The target is a bacterial IclR family transcriptional regulator.

Target sequence: MKSPVQEKEKPASSPTAPAVEQAAQLLFCLQKNKGNDMGLTAICKGIGIHKSKGYSILNALAKYDLVTRDNASKTYSLGPALMPLAQKAKEKFDITAIARDHLQELSEATKTSVLLGIICNDQVFITGKYDGNDKVSVTVNLYQSLPITHGSHGKAVFGYLTPEEQERLLFSGQIFFHGNPEDFDADQLKSELIFCREKGYAMDQGKMSPGINAVSSPIFDHNGEAAACIIILGTFQEDRFEVFGKMIAETGRMISRQLGARI

Starting minibinder, 81 residues: SRQLQKDLGAMALLLFKLYQKGYMSKETVAETMADLRAAVARQPGVTHAQFVALARATLRSYKGKVKLTDAQFEKVIRSIN

Predicted complex (target, then binder):
Amino acid sequence: MKSPVQEKEKPASSPTAPAVEQAAQLLFCLQKNKGNDMGLTAICKGIGIHKSKGYSILNALAKYDLVTRDNASKTYSLGPALMPLAQKAKEKFDITAIARDHLQELSEATKTSVLLGIICNDQVFITGKYDGNDKVSVTVNLYQSLPITHGSHGKAVFGYLTPEEQERLLFSGQIFFHGNPEDFDADQLKSELIFCREKGYAMDQGKMSPGINAVSSPIFDHNGEAAACIIILGTFQEDRFEVFGKMIAETGRMISRQLGARI
Amino acid sequence: SRQLQKDLGAMALLLFKLYQKGYMSKETVAETMADLRAAVARQPGVTHAQFVALARATLRSYKGKVKLTDAQFEKVIRSIN
């Protein structure tokens, strides 16, 4: 006899209205697209909706300038109304302001590019970039999003997600922590997550981008939840991982304490 | 608790490994994890040792949907520690 399976709890809450969820998915679809412009068919395929519904949603978003349509090319891009919305949200969300001086100092001390990423959904949104005197410029830019299923930044936060979020990410798509998804090793990830909890940092040795090494550390909020991460990127050699790891972990702890984390 | 979250995460990774190797379906993994979470929810303050026992029992209840020999399956059960 199966034990408690047959007495499952009901889901915690109802979803939001489907069209609103799809509008949000559409906006993030445009945000993730490298070219920033997409046609109706590509958008609908990307979020898995019928073209007639996608057209209706795009028209509604365009009415409020959340998207812009180029009538000549029949493509859509993110619209100008997003700028005042983002400015208002930024006034309330204080991690970037608190982290600024710490991350500038870290970048100068390590002579690397240092990024601040805010965790939202399955992404890390870059809200701070501090370039040291590195001879090689890193191409990750402000307001770029990085998936949590990649890189040292993903490994630095993955272990702090809820078990339900971890399960969803593992099964919702491909996992790139170890290069190609076919090379993903769950035992290796488990060891890397244990290391990160113990040492305060995670590493990527050229698996996300050949020739680019990365070290990342989580930032915790007053609830003890991972809210952001710091990322060191560069062409430094592997013998720097421990030194940079200790520095980024200490920086992460200092920022977390200023956010109210009890660590 | 932090320990419980670590334990559930480790279990999810183990079952993902079995899925990746073709030994469990995605559906069976989801059912196993849902049953385990439900069992844990009914036992407030579960210790790590109690979690291991619940996880092993839950996975055993799905043995018929796991494409492993008896010996291989027991090895997986013992790896939950």

All structures and binding outcomes here are computed predictions, and none has been measured.

The first step is K6E, in helix 1 of the binder, where the lysine lies against the target's R197. The variant comes out far ahead of the starting design in the prediction and becomes the incumbent. E6 still rests on R197 and now forms a salt bridge with it. Turning repulsion between two positive charges into attraction probably explains the gain, which comes even though the binder's Q20 and K26 lose their hydrogen bonds to the target backbone at F184 and F171, respectively.

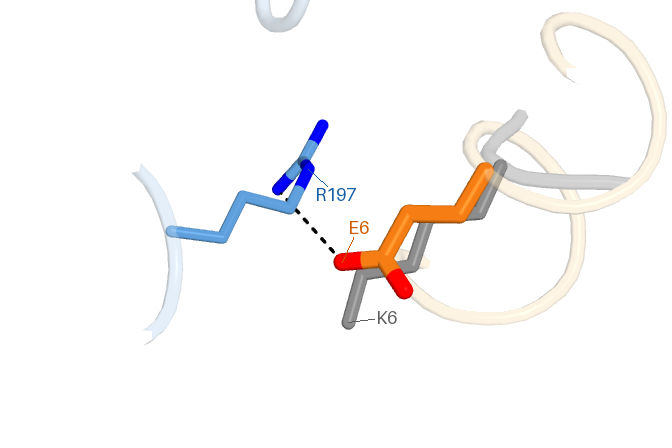
K6E beside the target's R197, with the old side chain in gray, the new one in orange and target residues in blue. Dashes in these pictures mark polar contacts in a single prediction; only those that persist from model to model count as bonds in the text.

Q5R changes the neighboring helix 1 residue, a glutamine in contact with the target's P163. Predicted binding is about the same, and the incumbent stays. R5 keeps the P163 contact and adds a hydrogen bond to the backbone of the target's Y160 and a salt bridge with its E225. The cost of ordering a long side chain and removing its water may cancel what these bonds offer.

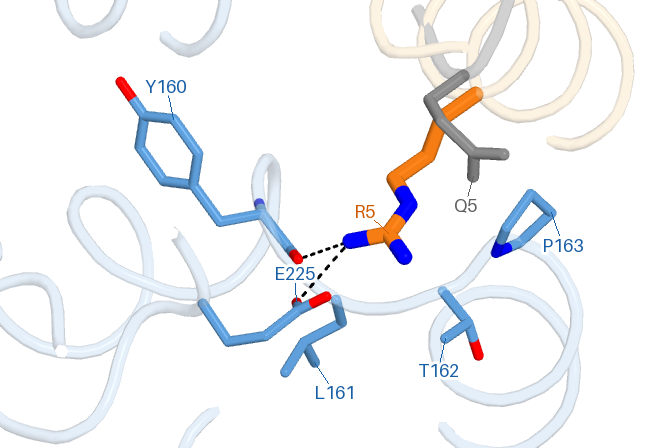
Q5R with the target's Y160, P163 and E225.

L13Y replaces a helix 1 leucine that sits against the target's L170 and K190. This variant is expected to be a much weaker binder than the incumbent and is dropped. It cannot be placed reliably on the target, so its contacts are unknown. A plausible reading is that a rigid ring tipped with a hydroxyl is too large or too polar for the space that leucine fills.

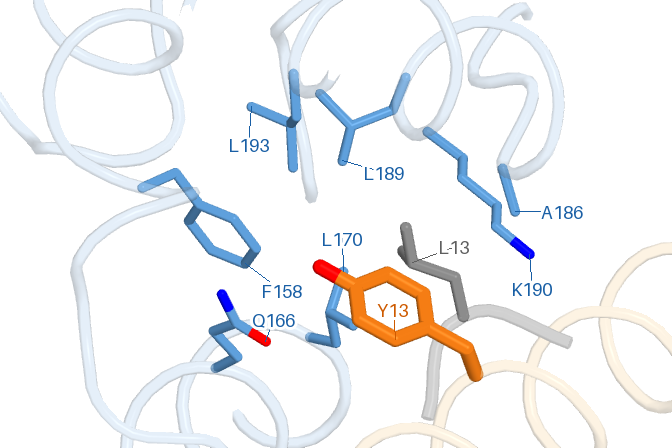
L13Y among target residues including L170, L189 and K190.

In helix 2, R37W replaces an arginine that leans on the target's E164 and forms salt bridges with both E164 and E167. The prediction puts it far behind, so R37 stays. No dependable bound arrangement emerges. Tryptophan is bulky and uncharged, and losing the positive partner of the two glutamates is the likely problem.

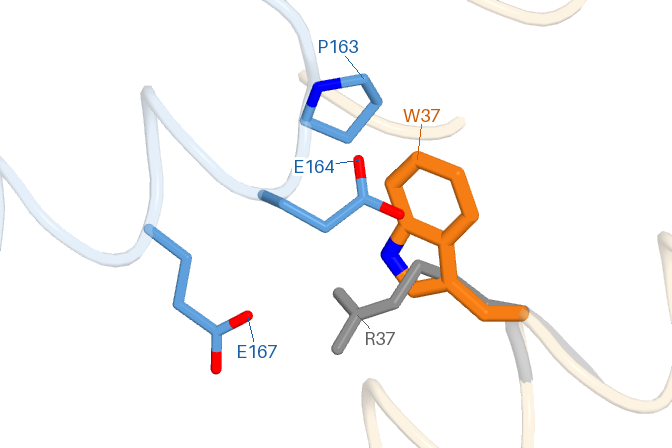
R37W, laid onto the incumbent's pose, near the target's P163, E164 and E167.

K26N, also in helix 2, changes a lysine that lies along the target's F171. Much weaker binding is expected, and the substitution is set aside. The modelled complex is too uncertain to read. Lysine's long hydrocarbon stem can cover part of an aromatic ring, which the short, polar asparagine probably does poorly, and the lost charge may matter too.

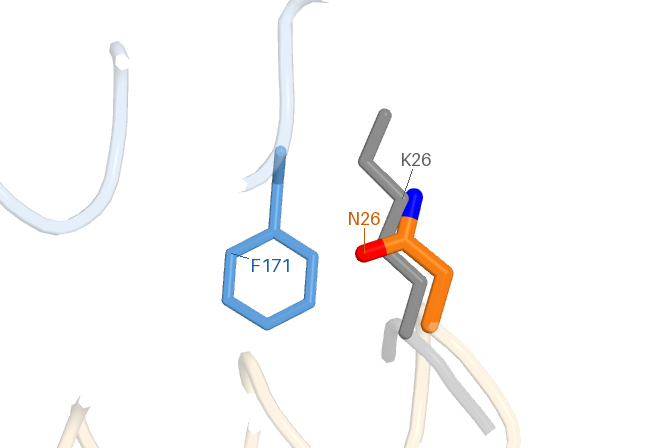
K26N next to the target's F171.

Q20A trims a helix 1 glutamine that only grazes the target's P181 and F184. The variant falls far behind the incumbent in the prediction and is not kept. It has no trustworthy placement on the target, and the glutamine's faint contacts do not explain so large a loss. The position may need a side chain long enough to reach F184.

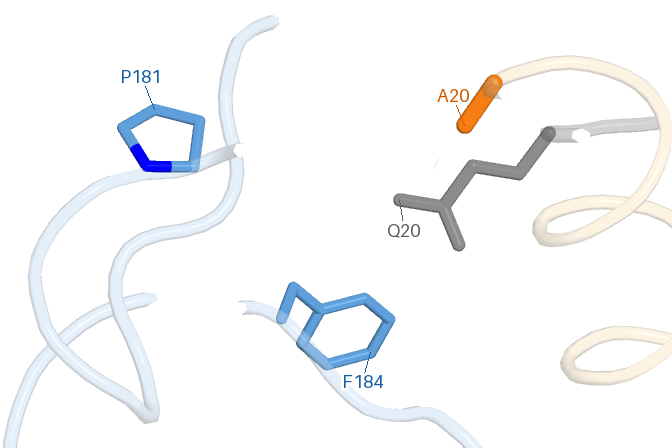
Q20A with the target's P181 and F184.

K26M returns to the binder lysine resting on the target's F171. The result is expected to be a far weaker binder, and K26 remains. Its position on the target is unresolved. Methionine offers similar length and a nonpolar surface, so these alone seem insufficient. Both it and asparagine lack lysine's positive charge, which may be the common cause, although the contacts show no acidic partner on the target.

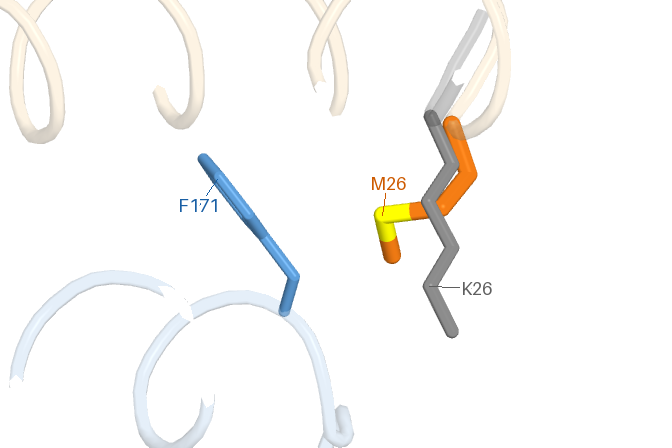
K26M next to the target's F171.

R37M puts methionine in place of the binder arginine paired with the target's E164 and E167. It comes out far behind in the prediction, leaving the incumbent in place. There is no reliable complex to inspect. Since a slim, flexible side chain also loses heavily here, missing charge is a likelier explanation than tryptophan's bulk.

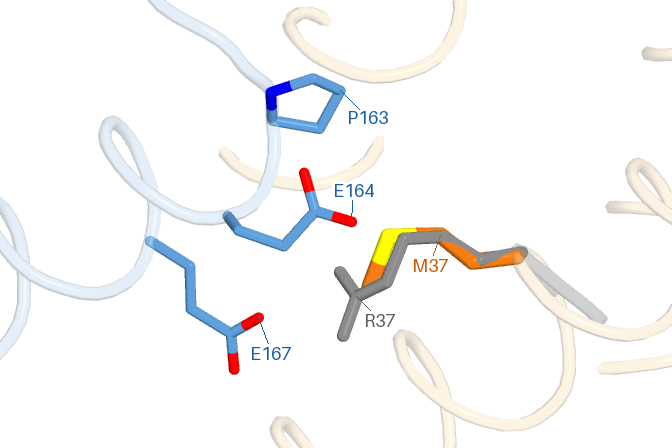
R37M near the target's P163, E164 and E167.

E6D shortens the binder glutamate that touches the target's R197 and forms a salt bridge with it. The two designs are about level in the prediction, so E6 is retained. D6 gives up the close packing but preserves the salt bridge, suggesting that charge matters more than length at this position.

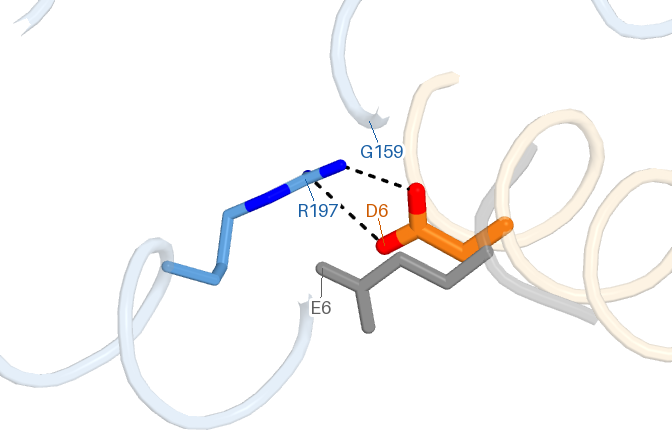
E6D with the target's G159 and R197.

A30H enlarges a helix 2 alanine that just brushes the target's E167. The variant is expected to be a stronger binder and takes over as the incumbent, now K6E+A30H. H30 donates a hydrogen bond to E167 and lies against both that residue and the target's F171. A flat ring with polar nitrogens seems well suited to a spot bordered by an acid and an aromatic side chain.

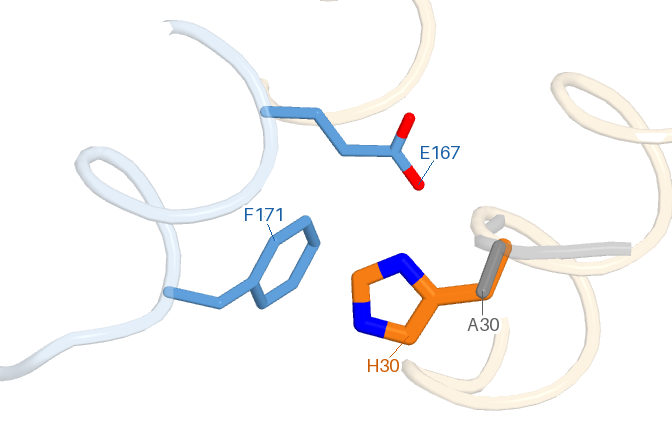
A30H beside the target's E167 and F171.

R2Q, near the start of helix 1, replaces an arginine whose positive charge is close to that of the target's R197. The prediction is essentially unchanged, and the substitution is not carried forward. Q2 settles against R197 without the like charge. Any repulsion from R2 is probably mild, perhaps because a side chain at the end of a helix can turn toward solvent.

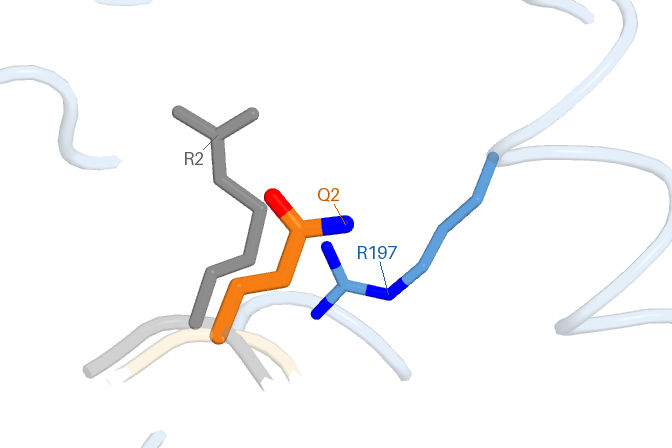
R2Q near the target's R197.

With E6S, serine replaces the binder glutamate that packs and pairs with the target's R197. It comes out behind the incumbent in the prediction, so the glutamate stays. S6 still touches R197 but forms no salt bridge. Taken with the lysine and aspartate variants, this suggests that a negative charge here contributes something beyond relief from repulsion.

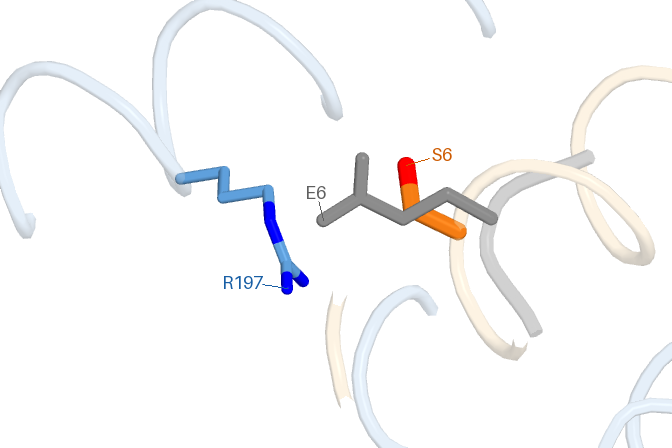
E6S beside the target's R197.

H30K exchanges the binder histidine, which hydrogen bonds to the target's E167 and contacts both E167 and F171, for lysine. A weaker binder is expected, and H30 is kept. K30 makes only glancing contact with E167 and forms no salt bridge despite its opposite charge. The ring's fit and hydrogen bond appear to be worth more than a positive charge nearby.

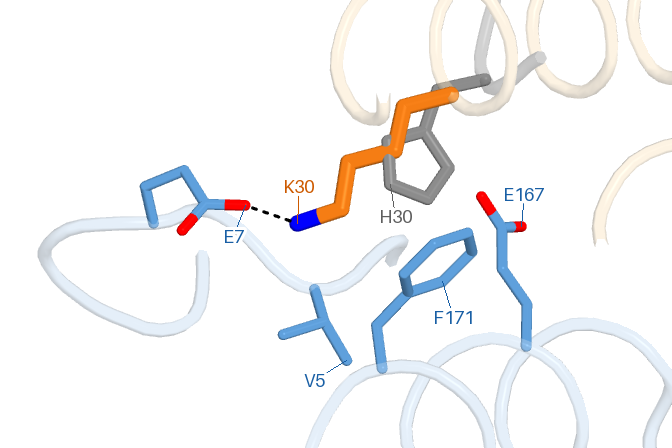
H30K with target residues including E167 and F171.

A12L lengthens a helix 1 alanine that scarcely reaches the target's L170. This step comes out ahead in the prediction, making K6E+A12L+A30H the incumbent. L12 nestles against the target's Q166, E167 and L170, while the binder's L13 trades its contact with L170 for one with the target's L189. The leucine probably fills space that alanine leaves open, covering L170 and the carbon stems of the two polar residues.

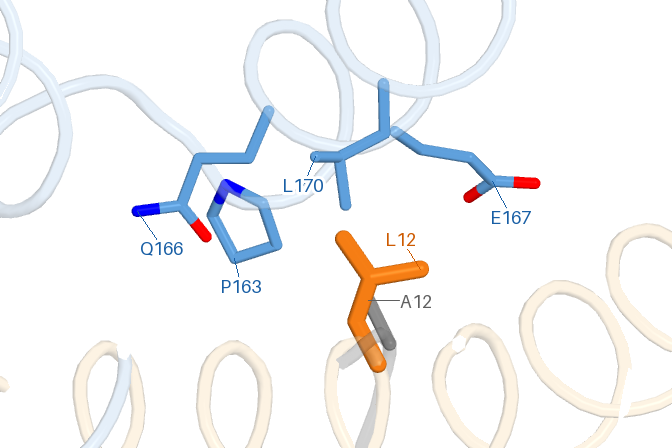
A12L among the target's P163, Q166, E167 and L170.

L12K swaps that leucine, seated against the target's Q166, E167 and L170, for lysine. The prediction places the variant far behind, and L12 stays. No credible bound structure is available to show what the lysine does. Its charge may be costly to bury beside L170, even with E167 close by.

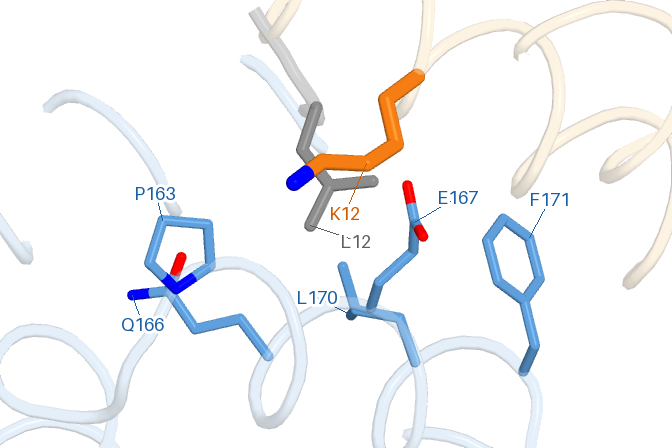
L12K among target residues including Q166, E167 and L170.

Q20L changes the helix 1 glutamine, which in the current incumbent rests against the target's F184. Expected binding is about equal, so the incumbent stands. L20 also lies on F184, and the binder's R2 and K17 pick up contacts with the target's R197 and A186, respectively. Set beside the large loss with alanine in an earlier incumbent, this suggests that size matters more than polarity here.

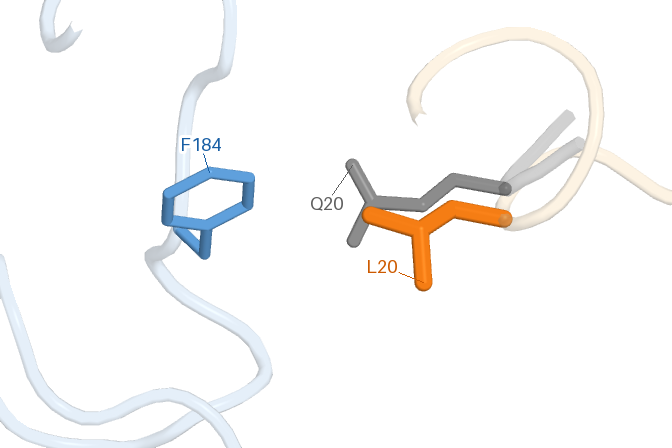
Q20L next to the target's F184.

The best design of the series is K6E+A12L+A30H. It is expected to be a much stronger binder than the starting design, and its interface is modelled with confidence.

Final sequence: SRQLQEDLGAMLLLLFKLYQKGYMSKETVHETMADLRAAVARQPGVTHAQFVALARATLRSYKGKVKLTDAQFEKVIRSIN

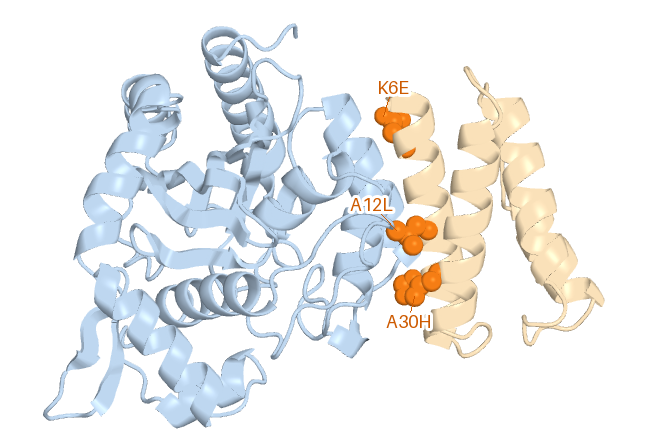
The whole final complex, with the target in pale blue, the binder in pale orange and the side chains of K6E+A12L+A30H as orange spheres.

Against this target, the predictions favor two helices that cover a nonpolar patch and match the charges around it. In helix 1, they favor leucine at position 12, against the target's L170, and at position 13, against its L189 and K190. Position 20 does best with the reach of glutamine or leucine toward the target's F184. The binder's F16, Y19 and V29 all contact the target's F171, and its K17 forms a salt bridge with the target's D187, though no step tests these positions.

Around that patch, the predictions favor an acid of either length at binder position 6, facing the target's R197, and arginine at 37, facing its E164 and E167. They also favor histidine at 30, touching the target's E167 and F171, and lysine at 26, along F171. They disfavor lysine or serine at 6, lysine at 12 or 30, tyrosine at 13, alanine at 20, and the uncharged replacements tried at 26 and 37. Adding polar bonds at position 5 or removing the like charge at position 2 brings no clear predicted gain.